Mutations in a nanobody designed against a Pseudomonas DUF6957 protein

The target was a DUF6957 domain-containing protein from an unclassified Pseudomonas.

Target sequence: MEELYAVTDLLYKGGSPMPSRDLTENEAIALAEGTKPHKPWCIVKNWIWVDLEVSLEAQEAIQKTGYSPVMMYAHYVINDSKGRFNRGDWVRSTPLLTFAEQCLFETRNTIYVLTGEGTRKNAKPSTLMKIF

Starting nanobody, numbered sequentially like the target: EVQLVESGGGLVQTGGSLRLSCTASGSTDDLFGMGWYRQVPGTQYELVAGILLDVYKFYEDSVKGRFTISRDNAKNTLYLQMNSLKPEDTGMYYCAGRDSVTGRSSWGQGTQVTVSS

Predicted starting complex, target first:
Amino acid sequence: MEELYAVTDLLYKGGSPMPSRDLTENEAIALAEGTKPHKPWCIVKNWIWVDLEVSLEAQEAIQKTGYSPVMMYAHYVINDSKGRFNRGDWVRSTPLLTFAEQCLFETRNTIYVLTGEGTRKNAKPSTLMKIF
Amino acid sequence: EVQLVESGGGLVQTGGSLRLSCTASGSTDDLFGMGWYRQVPGTQYELVAGILLDVYKFYEDSVKGRFTISRDNAKNTLYLQMNSLKPEDTGMYYCAGRDSVTGRSSWGQGTQVTVSS
Repeated sequence: MEELYAVTDLLYKGGSPMPSRDLTENEAIALAEGTKPHKPWCIVKNWIWVDLEVSLEAQEAIQKTGYSPVMMYAHYVINDSKGRFNRGDWVRSTPLLTFAEQCLFETRNTIYVLTGEGTRKNAKPSTLMKIF
Repeated sequence: EVQLVESGGGLVQTGGSLRLSCTASGSTDDLFGMGWYRQVPGTQYELVAGILLDVYKFYEDSVKGRFTISRDNAKNTLYLQMNSLKPEDTGMYYCAGRDSVTGRSSWGQGTQVTVSS
């Protein structure tokens, strides 16, 4: 089915390289906590920046809520401040609120610290929601 | 931990309507990116409808124009209004959302929808 190929393409087919920061785990923690000391954080690697493929009208509606039409998927969680994920788990974020310091991907509930190499891709929201 | 409870399923004739509800308990911030999925036994799950940020709704092609997803944040409840039902819509319907403890989809037990000819 085309839907299976879309998920496989998103997760495993190469995308455009995206700038990265070479942070140690301790540096990543310090940066996240210095930004918002009470907000949960999640340090990840092998991450994918996903620009959502939605209509222009939908993009405008999303942006009016204060979010960007962007989500993130990471193949590997290094450490999660609330123990929500084990080391080596995958994670899929909710939409981006704020991107800062070239690595702080902040969503409603979490600051994801994007470490190491990453890529940038386009995908439909429905494709992301099919990842279990 | 987010817990999801579906309701509103049942037996209905072709052309009829049902409204499914999914009530969430636990952290409301964890219901972001919710959707309705369905399964006929022996098949894979099919995403039926999803809602993103309460502003972007998307539907599987076979249900467009017949089904409507909506959310009532005051009640922590996701709805699926199903009109013009067809026998092909028969299946177990699940709501799913992101579990803040695991970061993966959290699923309800499902509610059966049966559409008779």

All structures and binding outcomes here came from computational prediction, not from measurement.

The first candidate carried V101Q in the binder's CDR3, where valine grazed target R84. The mutation was predicted to be tolerated. Glutamine made similarly marginal contact, and the starting sequence remained the working design.

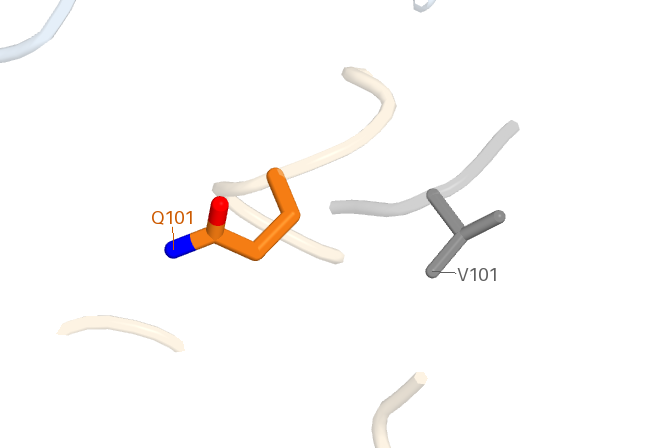
V101Q with the old binder overlaid on the new pose, the old side chain gray and the new orange; target residues, blue in close-ups, are too distant to appear. Each close-up shows one of several predicted models, with close polar atoms joined by dashes; only those that persist from model to model count as bonds in the text.

V101I replaced the same valine with a larger hydrophobic residue. Predicted binding was essentially unchanged, and the mutation was not kept. Isoleucine also only brushed target R84, suggesting that this side chain contributed little in that pose.

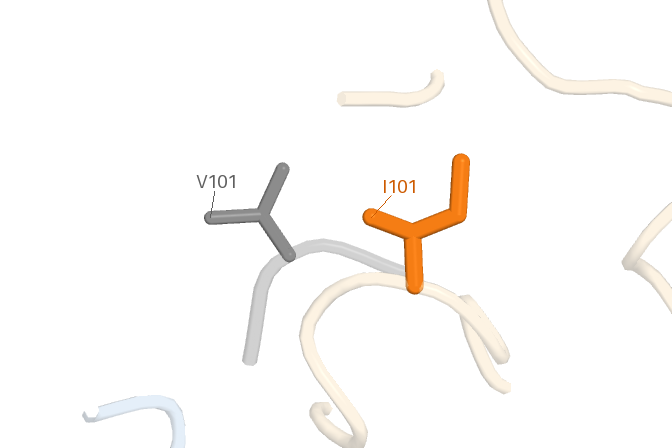
V101I with the old binder overlaid on the new pose and no target residue near enough to draw.

L53G removed a CDR2 side chain that rested against target I62, Y67 and P95. This candidate was predicted to bind far worse and was discarded. It could not be placed reliably on the target, possibly because leucine anchored the loop on that hydrophobic patch.

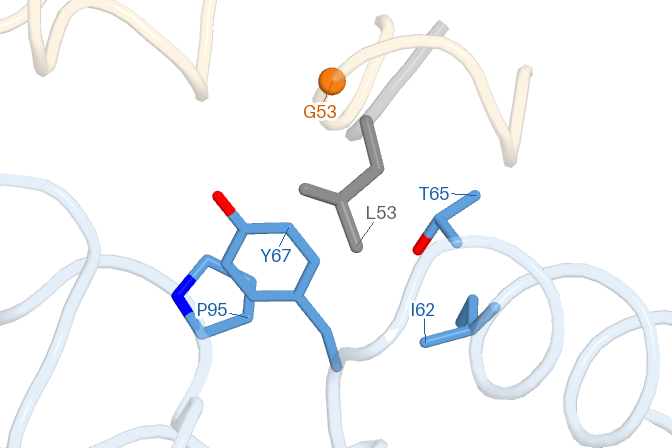
L53G overlaid on the earlier design's pose, with target I62, T65, Y67 and P95.

R98F altered a CDR3 arginine that hydrogen-bonded to the backbone of target R92. It was predicted to improve binding and entered the working design. Phenylalanine lay against target R92 and M129, while binder Y56 reached target I62 and binder V101 reached target N109. An uncharged ring may have suited the methionine and the hydrocarbon portion of R92.

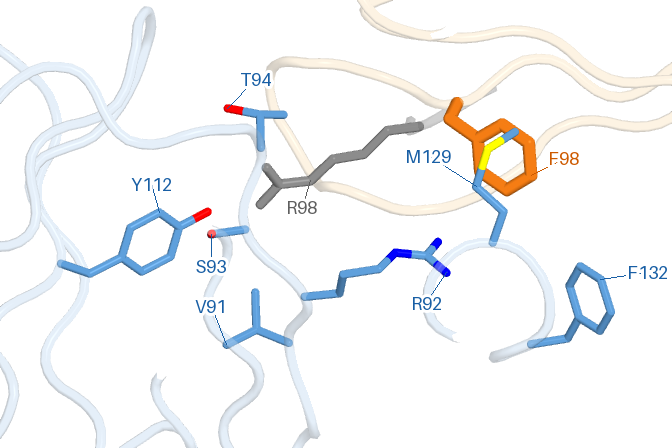
R98F with target V91, R92, S93, T94, Y112, M129 and F132.

The next candidate combined F32S in CDR1 with the reversion F98R. Binder F32 had contacted target M71, T94 and P95, and binder F98 had contacted target R92 and M129. The pair was predicted to be neutral and was not adopted. Serine had no persistent contact, whereas arginine hydrogen-bonded to target Y112 and the R92 backbone, and binder D30 gained a salt bridge to target R108. Gains and losses may have cancelled.

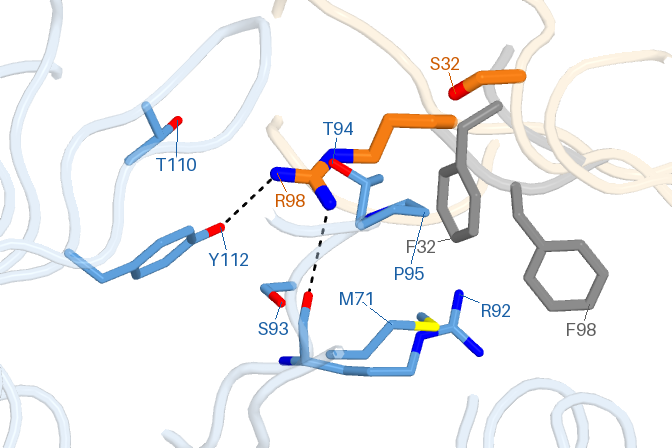
F32S and F98R with target M71, R92, S93, T94, P95, T110 and Y112.

F32I exchanged the ring beside target M71, T94 and P95 for a branched aliphatic group. The mutation was predicted to be tolerated, without benefit, so the working design stood. Isoleucine kept target T94 and P95 and traded M71 for Y67, implying that the site did not require an aromatic residue.

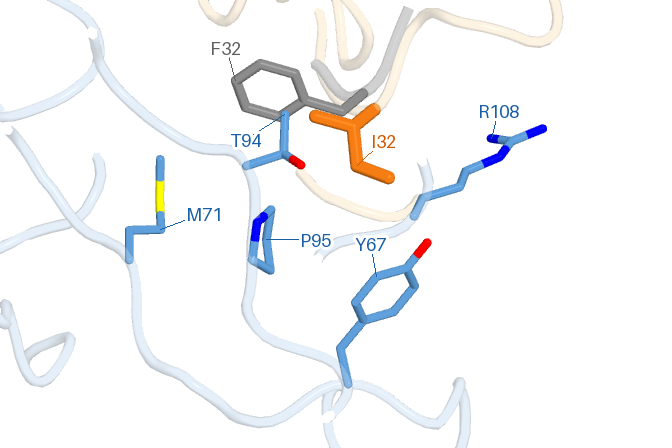
F32I with target Y67, M71, T94, P95 and R108.

F32E put an acid in place of the same phenylalanine. It was predicted to improve binding greatly and was carried forward. Glutamate lay along target Y67, hydrogen-bonded to T94 and formed a salt bridge with R108. Nearby, binder D30 engaged target R108 and N109. These polar partners probably favored a carboxylate over either hydrophobic side chain.

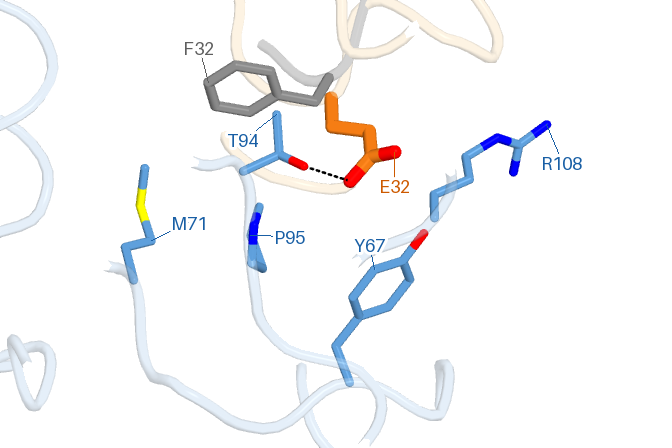
F32E with target Y67, M71, T94, P95 and R108.

L53G was then applied to the updated working design, in which leucine still met target I62, Y67 and P95. The mutation was predicted to be severely damaging and was again rejected. Glycine held no lasting contact, and the new polar interactions in CDR1 apparently could not compensate.

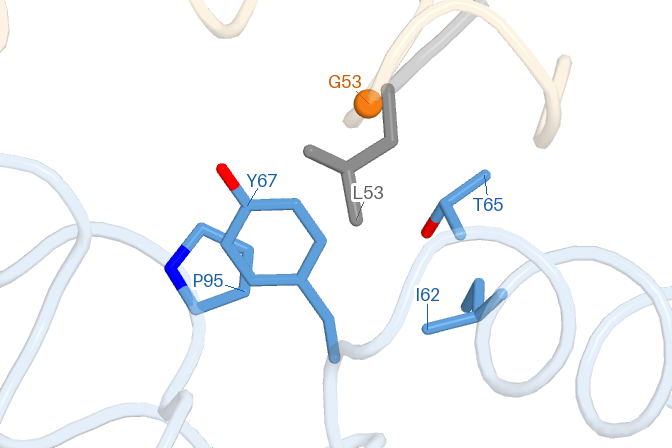
L53G with target I62, T65, Y67 and P95.

D30E lengthened the CDR1 aspartate that formed a salt bridge with target R108 and a hydrogen bond with N109. The candidate was predicted to bind worse and was dropped. Glutamate lost both interactions and merely skimmed N109. Because the charge was unchanged, the extra methylene probably misplaced the carboxylate.

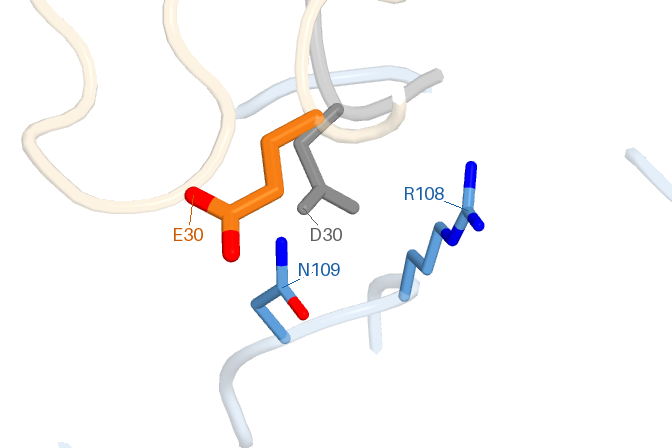
D30E with target R108 and N109.

Another candidate paired D30H, at that same aspartate, with L52P in CDR2, where leucine contacted target P95 and P125. Together they were predicted to impair binding severely, and neither was retained. Histidine scarcely reached target R108, proline shifted from target P95 toward M129, and binder L53 lost target Y67 and P95. Loss of the acid, distortion of CDR2 by proline, or both could have been responsible.

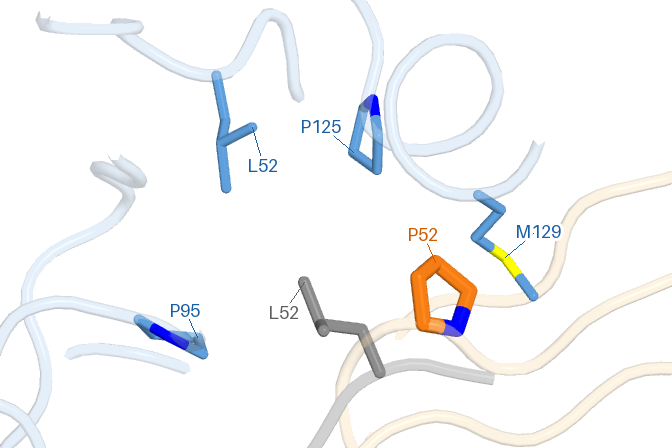
Binder mutation L52P with the target's own L52, P95, P125 and M129.

E32D shortened the CDR1 glutamate that engaged target Y67, T94 and R108. It was predicted to impair binding, so glutamate stayed. Aspartate preserved the T94 hydrogen bond and R108 salt bridge but no longer reached Y67, and binder D30 lost its own bridge to target R108. Length therefore seemed to matter alongside charge.

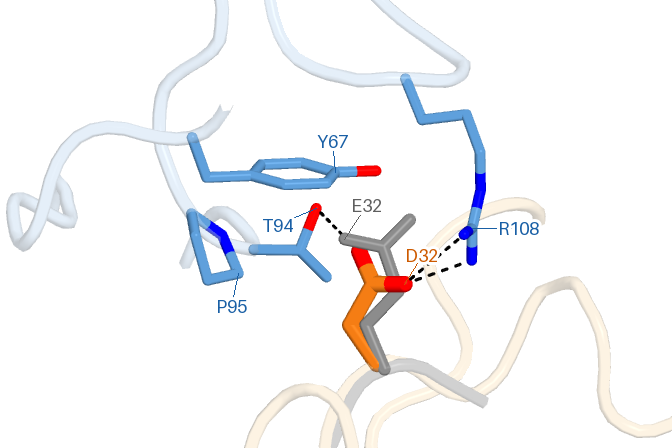
E32D with target Y67, T94, P95 and R108.

Y56S removed a CDR2 ring that lay against target V54, A58 and P125. This candidate was predicted to bind worse and was set aside. Serine made only glancing contact with V54 and A58, and the salt bridge between binder E32 and target R108 disappeared. The nonpolar patch probably needed a broader side chain to cover it.

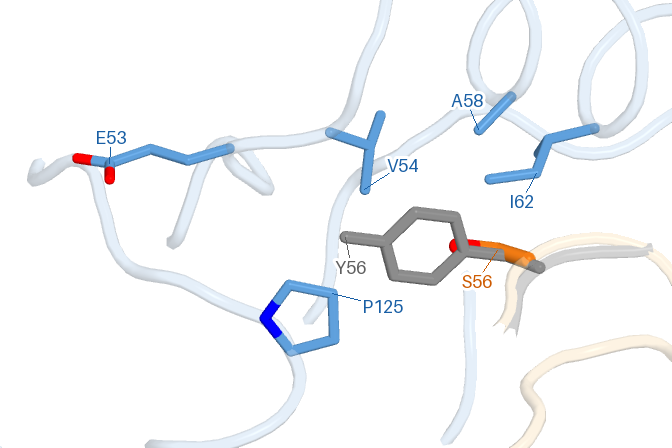
Y56S with target E53, V54, A58, I62 and P125.

T28V in CDR1 was combined with G103L in CDR3. Threonine had no consistent target contact, and glycine lay at the margin of target R84 and F85. The combination was predicted to be advantageous and became the working design. Valine remained uninvolved, while leucine nestled against target R84, F85 and Y112. That added packing was the likelier cause, although neither mutation was tested alone. The gain came despite binder E32 losing its salt bridge to target R108.

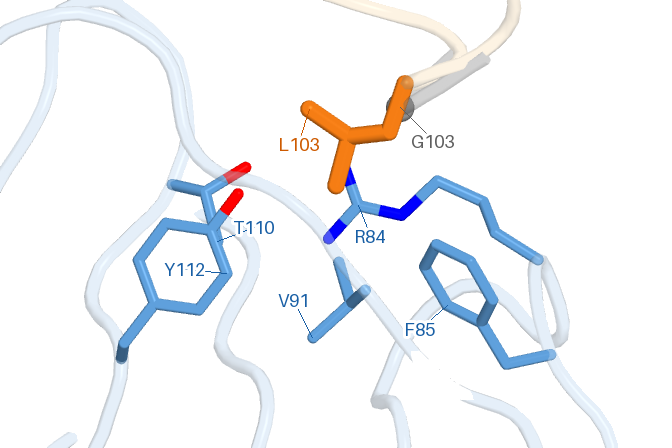
G103L with target R84, F85, V91, T110 and Y112.

G35K introduced a long, charged side chain in CDR1, where glycine only just reached target M129. It was predicted to be highly damaging and was not kept. Lysine contacted M129 and hydrogen-bonded to its backbone, but binder D30 lost its bond to target N109 and binder E32 lost target Y67. Crowding near M129 may have displaced these interactions.

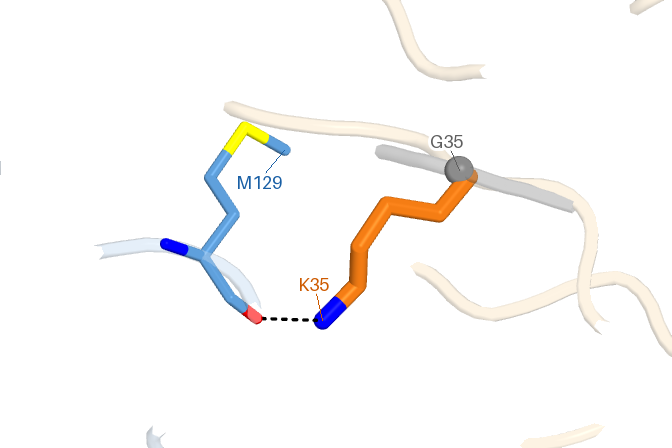
G35K with target M129.

G50L and Y56K were introduced together in CDR2. Glycine had marginal contact with target M129, and tyrosine covered target V54, A58 and P125. The candidate was predicted to bind much worse, leaving the working design unchanged. Leucine took up contact with M129 while binder F58 lost it, and lysine retained only target A58. Crowding at position 50 and poorer coverage at 56 were both plausible causes.

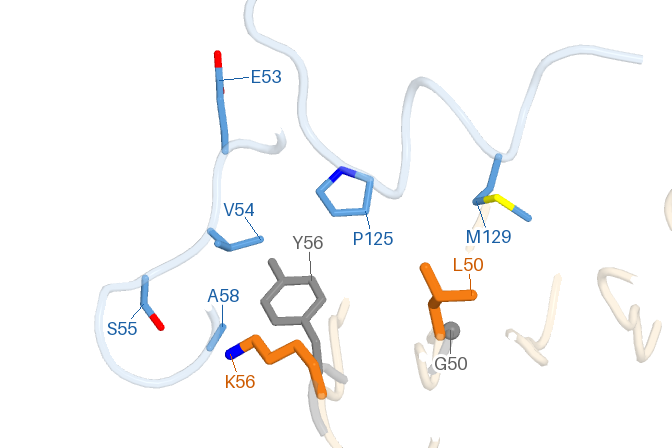
G50L and Y56K with target E53, V54, S55, A58, P125 and M129.

The reversion E32F was paired with S105A in CDR3. Glutamate had hydrogen-bonded to target Y67 and T94 and lain against R108, while serine grazed target R92. The pair was predicted to impair binding sharply and was rejected. Phenylalanine returned to target M71, T94 and P95, alanine met target F132, and binder D30 lost its bonds to target R108 and N109. The result agreed with the earlier preference for glutamate, though S105A could also have contributed.

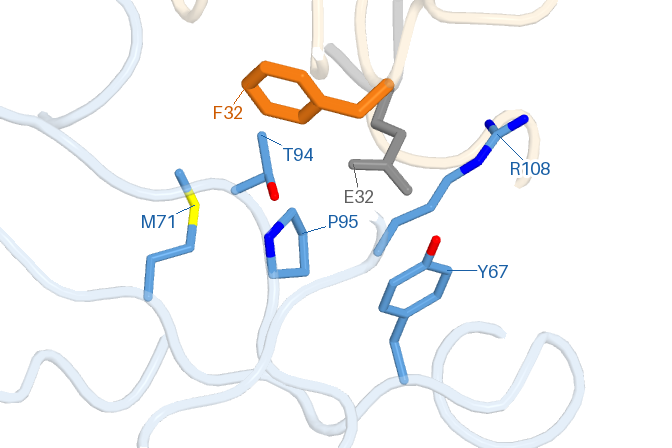
E32F with target Y67, M71, T94, P95 and R108.

The best design overall carried T28V, F32E, R98F and G103L. It had a confidently modelled interface and was predicted to bind far better than the starting nanobody.

Final sequence: EVQLVESGGGLVQTGGSLRLSCTASGSVDDLEGMGWYRQVPGTQYELVAGILLDVYKFYEDSVKGRFTISRDNAKNTLYLQMNSLKPEDTGMYYCAGFDSVTLRSSWGQGTQVTVSS

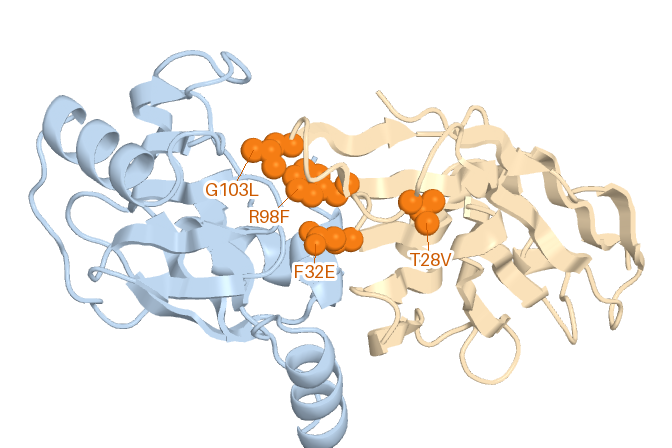
The final complex, with the target pale blue, the binder pale orange and side chains that differ from the start as orange spheres.

Overall, the predictions favored acids of specific length in CDR1: aspartate at binder position 30 for target R108 and N109, and glutamate at 32 for target Y67, T94 and R108. In CDR2 they favored substantial hydrophobic or aromatic residues, notably L53 against target I62, Y67 and P95, and Y56 against target V54, A58 and P125. Binder L52, V55 and F58 extended this surface, and framework residues Y37, L47 and W107 met the target between S126 and F132, though none was varied alone. In CDR3, the predictions favored phenylalanine at 98 beside target R92 and probably leucine at 103 beside target R84, F85 and Y112, while position 101 tolerated both substitutions tried. They disfavored shrinking binder L53 or Y56, interchanging aspartate and glutamate at 30 or 32, and placing lysine at 35. Proline at 52, leucine at 50 and lysine at 56 also appeared best avoided, on the weaker evidence of paired mutations.